# Designing a nanobody against a Paenibacillus DUF1805 protein

Our target was a DUF1805 domain-containing protein from Paenibacillus.

Target sequence: MMQMVPYILDNGKTVIGVEVKLPKTTLLVWMTDKGYIMCGALDVELLNRDLAERGILAGRAVGVRTLEQLMEAPLESVTTHAEQIGIHVGMSGKDALLLLS

Starting nanobody, numbered sequentially along the chain: EVQLVESGGGLVQPGGSLRLSCAASGSTDDIEAQAWYRQAPGKGRELVAGIYLYVGTNYADSVKGRFTISRDNAKNTLYLQMNSLRPEDTAVYYCAFIRVDSFTVKPLDYWGQGTLVTVSS

Every structure and binding outcome here came from computation, and none was measured.

## 1. Asn58→Met

Next to the starting design, our first reference, the Asn58→Met variant was predicted to bind far worse. In the binder's CDR2, Asn58 had rested against target Tyr7 and hydrogen-bonded to both that residue and the backbone of Ile8. The variant could not be placed reliably on the target, perhaps because methionine cannot replace an amide's hydrogen bonds.

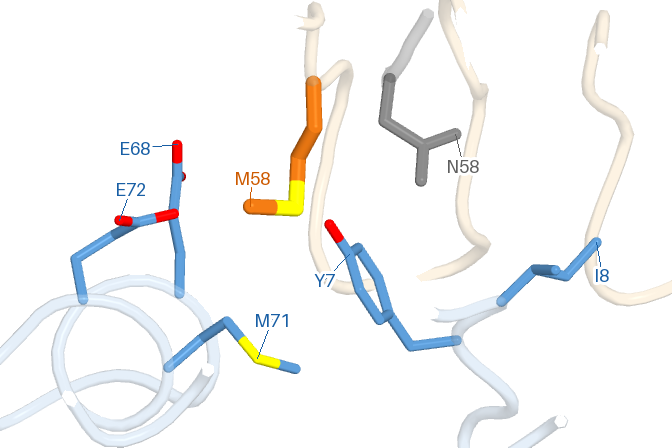
Asn58→Met near target Tyr7, Ile8, Glu68, Met71 and Glu72, with the old side chain gray, the new one orange and target residues blue. The close-ups each come from a single predicted structure, whose polar contacts are dashed; a bond that most other predictions lack is treated as absent in the text.

## 2. Pro107→Gly

For Pro107→Gly, the computed effect on binding was unfavorable. The proline, in CDR3, had leaned on target Thr14, whereas glycine only grazed Ile16. Removing the ring probably cost both contact surface and loop stiffness.

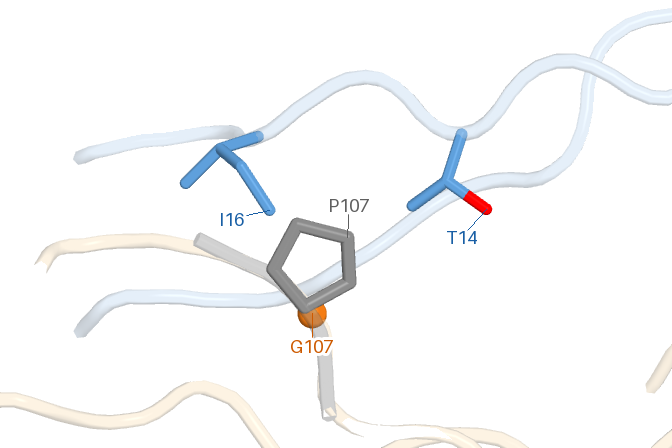
Pro107→Gly beside target Thr14 and Ile16.

## 3. Tyr52→His

The predicted verdict on Tyr52→His was improved binding, and this became the reference. Like tyrosine, the CDR2 histidine packed against target Tyr7 and Ile8 and hydrogen-bonded to the Ile8 backbone.

The differences lay around it. Binder Ala33 reached target Ile8, while framework Tyr37 left Ile8 to touch Gly12 and bond to its backbone. Binder Glu32 lost target Val5, and Asn58 stopped packing on Tyr7. The smaller ring may have let the surfaces settle together differently.

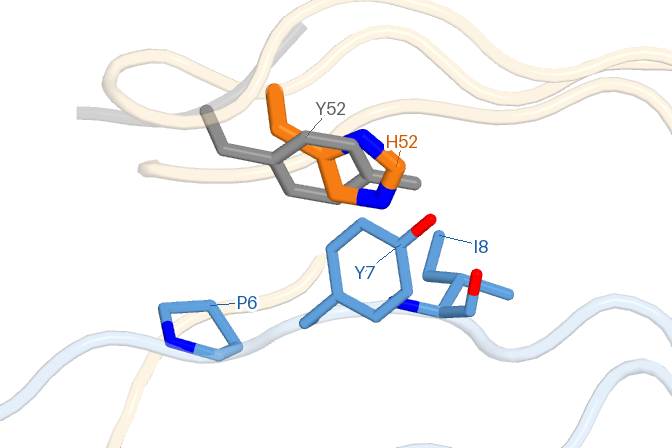
Tyr52→His with target Pro6, Tyr7 and Ile8.

## 4. Ile98→Gly

Carrying Ile98→Gly, the binder was expected to attach far less firmly. This CDR3 isoleucine had covered target Pro6 and Ile8, both nonpolar. No dependable complex emerged with glycine, which presumably left a hole in that hydrophobic patch.

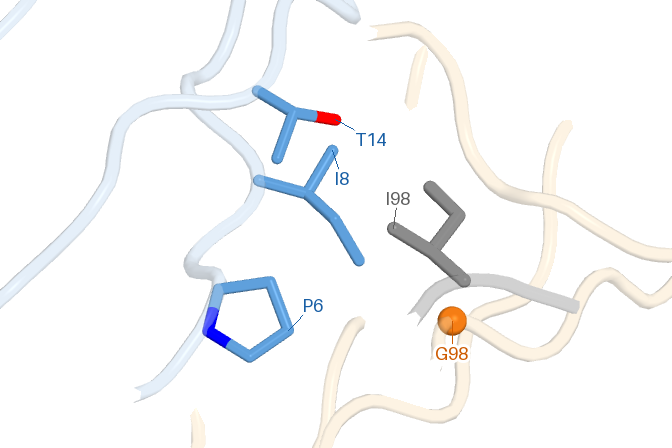
Ile98→Gly near target Pro6, Ile8 and Thr14.

## 5. Tyr54→Phe

With Tyr54→Phe, the binder was modelled to bind about as strongly as the reference. The CDR2 ring stayed against target Val5 and added a contact with Gln3, so the hydroxyl appeared dispensable. The reference kept its tyrosine.

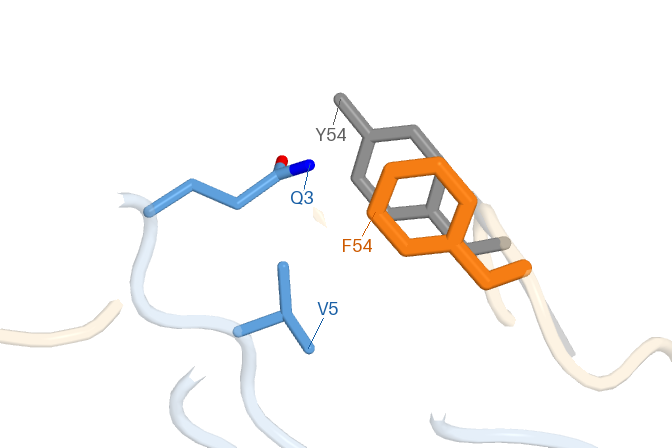
Tyr54→Phe beside target Gln3 and Val5.

## 6. Val100→Leu

With Val100→Leu, the binder's predicted hold loosened. Both residues touched target Met4, Val5, Pro6 and Ile16, but further along CDR3, binder Lys106 lost its salt bridge to target Asp33. Leucine's different shape may have nudged the loop.

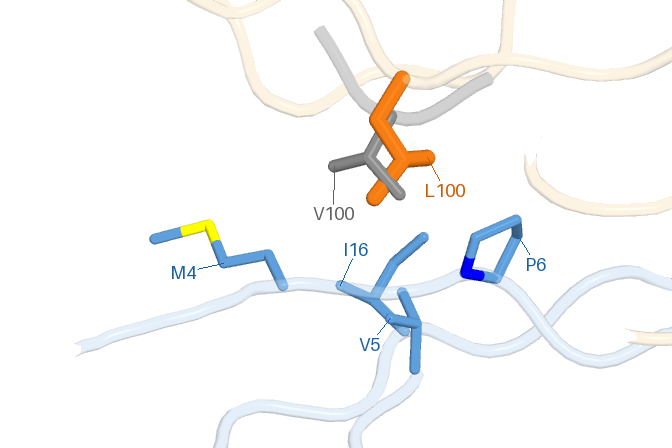
Val100→Leu among target Met4, Val5, Pro6 and Ile16.

## 7. Ala33→Phe

Compared with the reference, the Ala33→Phe variant was predicted to bind far worse. The CDR1 alanine had fitted against target Pro6 and Ile8, and phenylalanine yielded no trustworthy binding pose. A nonpolar neighborhood does not guarantee spare room, and this ring was probably too large.

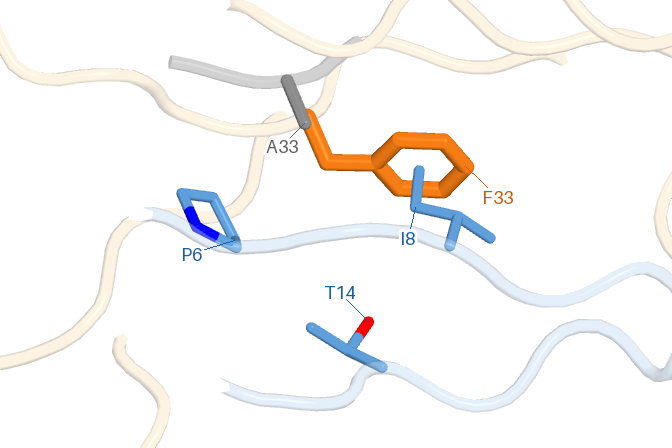
Ala33→Phe, laid onto the earlier design's pose, with target Pro6, Ile8 and Thr14.

## 8. Tyr54→His + Val100→Ile

The computed effect of Tyr54→His + Val100→Ile was essentially nil, and neither was kept. Binder His54 still touched target Val5, and Ile100 retained valine's four partners, Met4, Val5, Pro6 and Ile16. Isoleucine, like valine and unlike leucine, branches close to the backbone, which may suit this spot. But with two mutations together, we could not exclude offsetting effects.

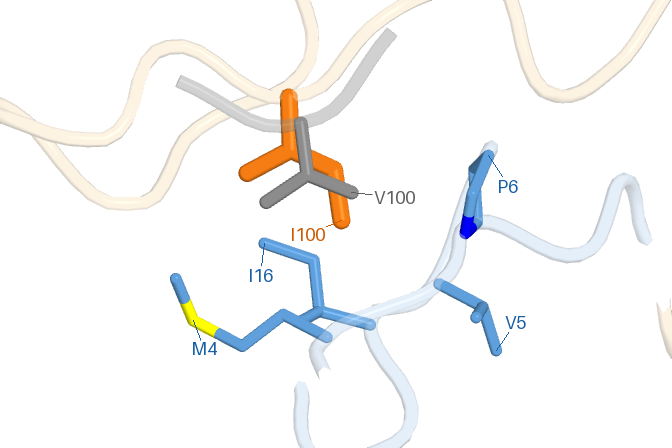
Val100→Ile among target Met4, Val5, Pro6 and Ile16.

## 9. Val55→Met

For Val55→Met, the modelled verdict was better binding, and the methionine joined His52 in the reference. Valine, in CDR2, had packed against target Tyr7 and Trp30. Methionine kept both and extended to Glu68, on a target helix. Its long, flexible side chain, well suited to aromatic neighbors, probably covered surface that valine could not reach.

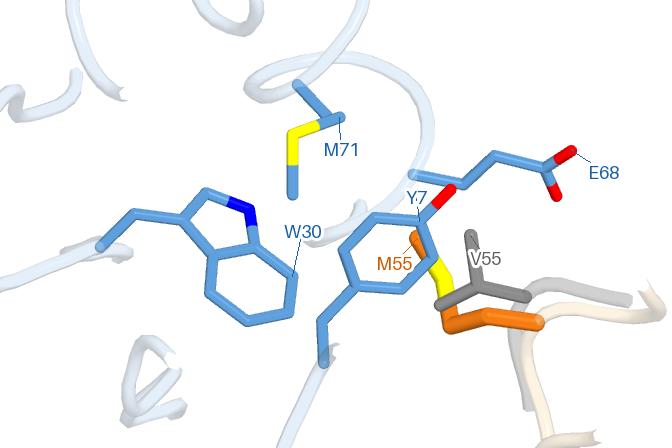
Val55→Met with target Tyr7, Trp30, Glu68 and Met71.

## 10. Val105→Ile

Carrying Val105→Ile, the binder was expected to attach about as firmly as before. Either CDR3 residue lay against target Met4 and Met31. Those pliable side chains apparently accommodated the extra carbon without rewarding it, and valine stayed.

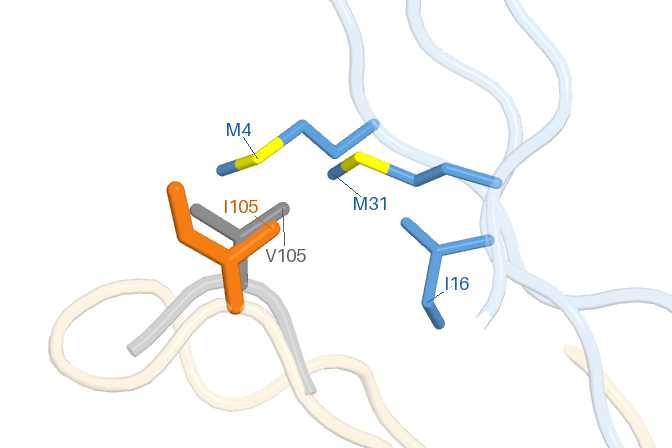
Val105→Ile near target Met4, Ile16 and Met31.

## 11. Ala35→Thr + Asn58→Gly

Once given Ala35→Thr + Asn58→Gly, the binder was predicted to bind far less strongly. Its CDR1 Ala35 had only brushed target Ile8, while Asn58 in this reference hydrogen-bonded to the Ile8 backbone and to Asp10. The variant's position on the target was too uncertain to read contacts from. Losing the amide was a plausible cause, as in step 1, but threonine might also have crowded the site.

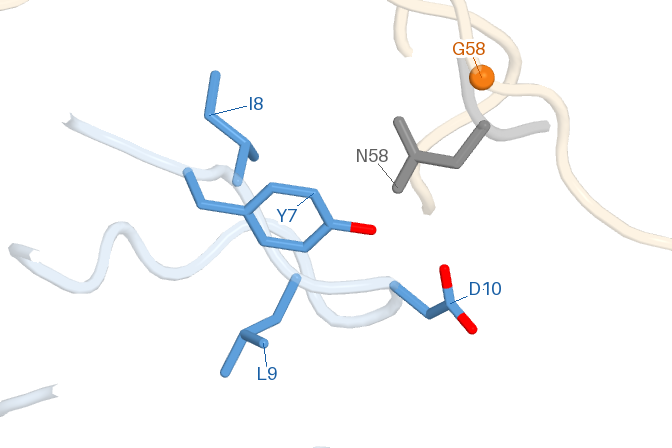
Asn58→Gly beside target Tyr7, Ile8, Leu9 and Asp10.

## 12. His52→Lys + Tyr54→Phe

With His52→Lys + Tyr54→Phe, the computed hold loosened greatly. Binder Lys52 kept target Tyr7 but lost both the packing and the backbone bond at Ile8. Phe54 had no stable partner where tyrosine had touched Val5, and binder Ile98 came off target Pro6. Since Tyr54→Phe alone had been tolerated in an earlier reference, suspicion fell on the flexible, charged lysine, although it was not tested separately.

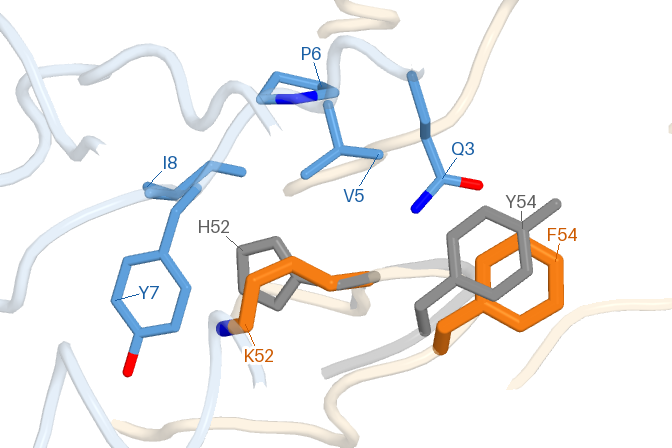
His52→Lys + Tyr54→Phe with target Gln3, Val5, Pro6, Tyr7 and Ile8.

## 13. Glu32→Gln + Gln34→Val

Set against the reference, the Glu32→Gln + Gln34→Val variant was predicted to bind better, and both CDR1 mutations were carried forward. Binder Gln32 kept glutamate's contact with target Pro6 and added a hydrogen bond to the Met4 backbone. Gln34 had just skimmed target Ile8, and valine made no lasting contact.

Elsewhere in the binder, Asn58 regained its bond to target Tyr7, Ala33 stopped packing on Pro6 and Ile8, and Leu47 left Asp10. Glutamine can donate a hydrogen bond where charged glutamate cannot, which may have helped, but Val34 could have acted through the binder's own structure. Neither could be credited alone.

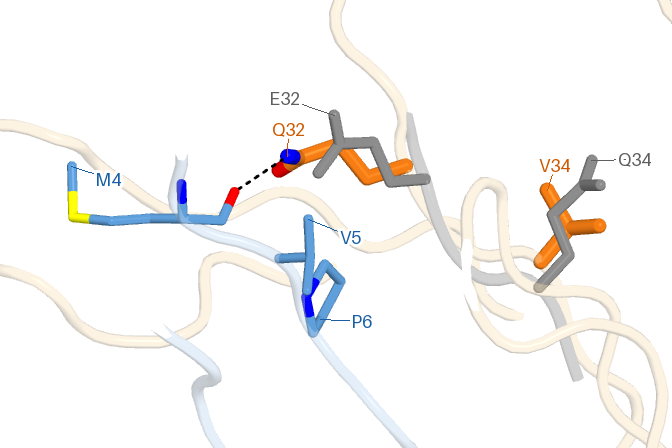
Glu32→Gln + Gln34→Val near target Met4, Val5 and Pro6.

## 14. Ala33→Leu + Asn58→Arg

Ala33→Leu + Asn58→Arg had a strongly unfavorable effect on predicted binding. Where binder Ala33 had only grazed target Pro6, leucine pressed on Pro6, Tyr7 and Ile8. Arg58 kept hydrogen bonds to Tyr7 and the Ile8 backbone, and added packing on Tyr7 and a salt bridge to Asp10. Binder Tyr37 gained target Ile8, while His52 stopped packing on it.

So we saw more contacts and a poorer result, which the contacts did not readily explain. Crowding was possible, but we could not assign it to either mutation.

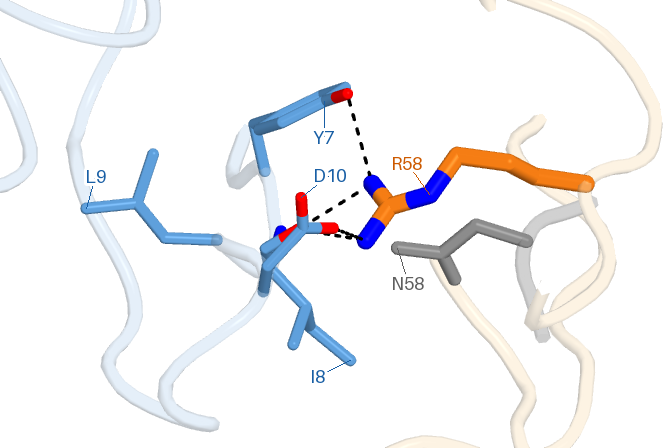
Asn58→Arg with target Tyr7, Ile8, Leu9 and Asp10.

## 15. Ser102→Ala

The computed verdict on Ser102→Ala was that binding held roughly steady. Both serine and alanine, in CDR3, made only glancing contact with target Met4, so the hydroxyl seemed to matter little. The reference was unchanged.

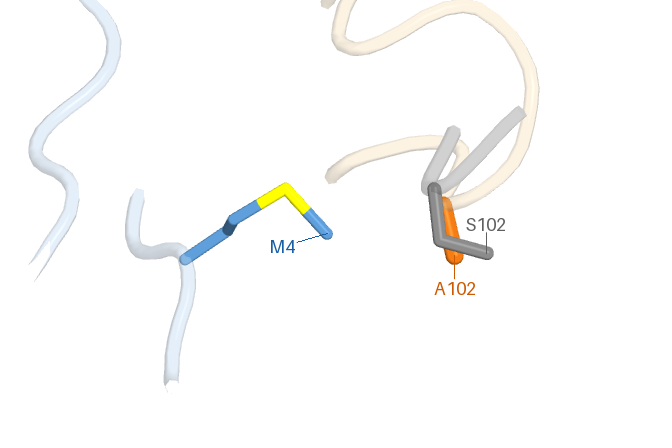
Ser102→Ala beside target Met4.

## 16. Lys106→Tyr

Carrying Lys106→Tyr, the binder was expected to attach less firmly. By now this CDR3 lysine only skirted target Ile16 and Asp33, and tyrosine found no consistent partner. Such faint contacts explained little, though a positive charge near the aspartate may have helped even without a firm salt bridge.

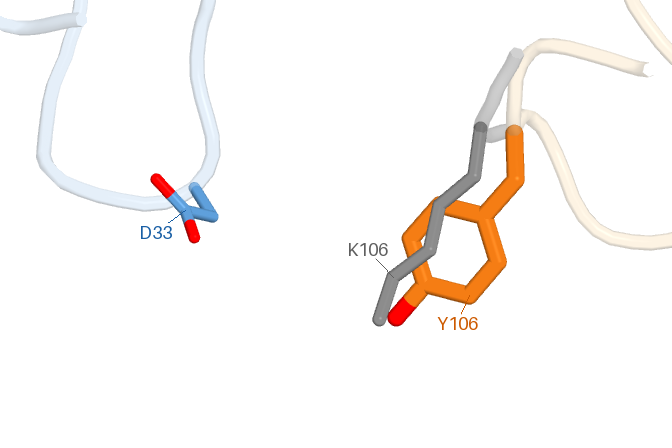
Lys106→Tyr near target Asp33.

## 17. His52→Ile

When mutated by His52→Ile, the binder was modelled to bind far less strongly. Isoleucine still packed on target Tyr7 and Ile8, but the bond to the Ile8 backbone vanished. Binder Tyr54 also lost target Val5, and Asn58 lost its bond to Tyr7. Nonpolar packing alone apparently could not hold CDR2 in register.

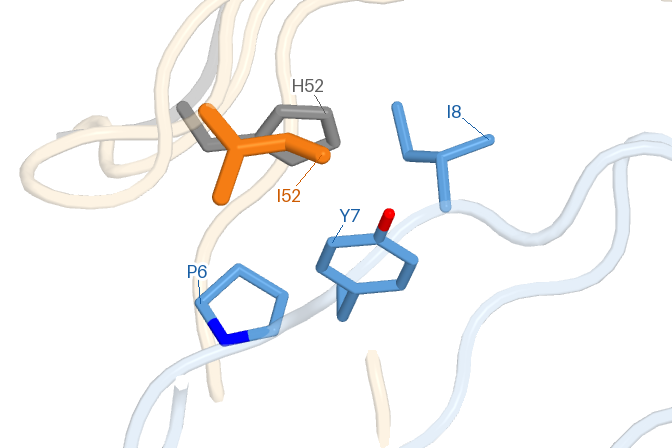
His52→Ile with target Pro6, Tyr7 and Ile8.

## 18. His52→Trp

With His52→Trp, the predicted hold loosened sharply. Tryptophan retained the packing on target Tyr7 and Ile8, yet both it and binder Asn58 lacked the earlier bonds to the Ile8 backbone. Binder Tyr37 picked up a contact with target Ile8. Tryptophan does have a hydrogen-bond donor, but its bulky rings probably put that donor in the wrong place.

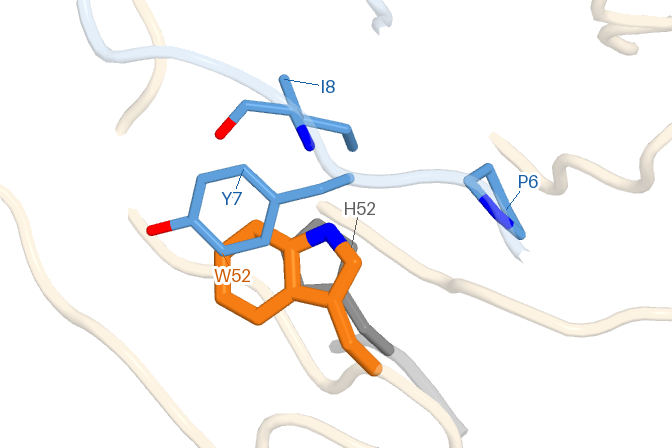
His52→Trp with target Pro6, Tyr7 and Ile8.

## What this target wanted from a binder

The best design came from step 13 and carried Glu32→Gln + Gln34→Val + Tyr52→His + Val55→Met. It was predicted to bind far better than the start, with a confidently modelled interface.

Final sequence: EVQLVESGGGLVQPGGSLRLSCAASGSTDDIQAVAWYRQAPGKGRELVAGIHLYMGTNYADSVKGRFTISRDNAKNTLYLQMNSLRPEDTAVYYCAFIRVDSFTVKPLDYWGQGTLVTVSS

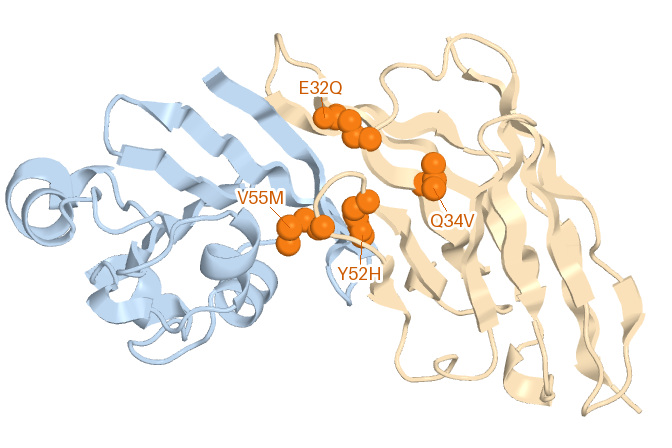
The final complex, with the target pale blue, the binder pale orange and side chains that differ from the start as orange spheres.

The predictions favored a binder that followed the target strand from Met4 to Ile8 and hydrogen-bonded to its backbone. Binder His52 and Asn58 both bonded at target Ile8, with Asn58 also engaging Tyr7. Gln32, introduced together with Val34, bonded at Met4, and framework Tyr37 at nearby Gly12. Position 52 did best with a compact polar ring, and no replacement for the amide at 58 helped.

Around those bonds, the predictions favored well-fitted nonpolar side chains. Binder Ile98 covered target Pro6 and Ile8, Val100 met Met4 through Pro6 and Ile16, Val105 lay on Met4 and Met31, and Pro107 on Thr14 and Ile16. Extra length paid at 55, where methionine finally spanned target Tyr7, Trp30, Leu67, Glu68 and Met71. Binder positions 54, 102 and 105 tolerated conservative changes.

The computed results argued for keeping binder position 33 small and 106 a lysine, and against glycine at 98 or 107 or leucine at 100. They also warned against giving up the backbone hydrogen bond at 52: every variant that put a non-bonding residue there was predicted to bind far worse.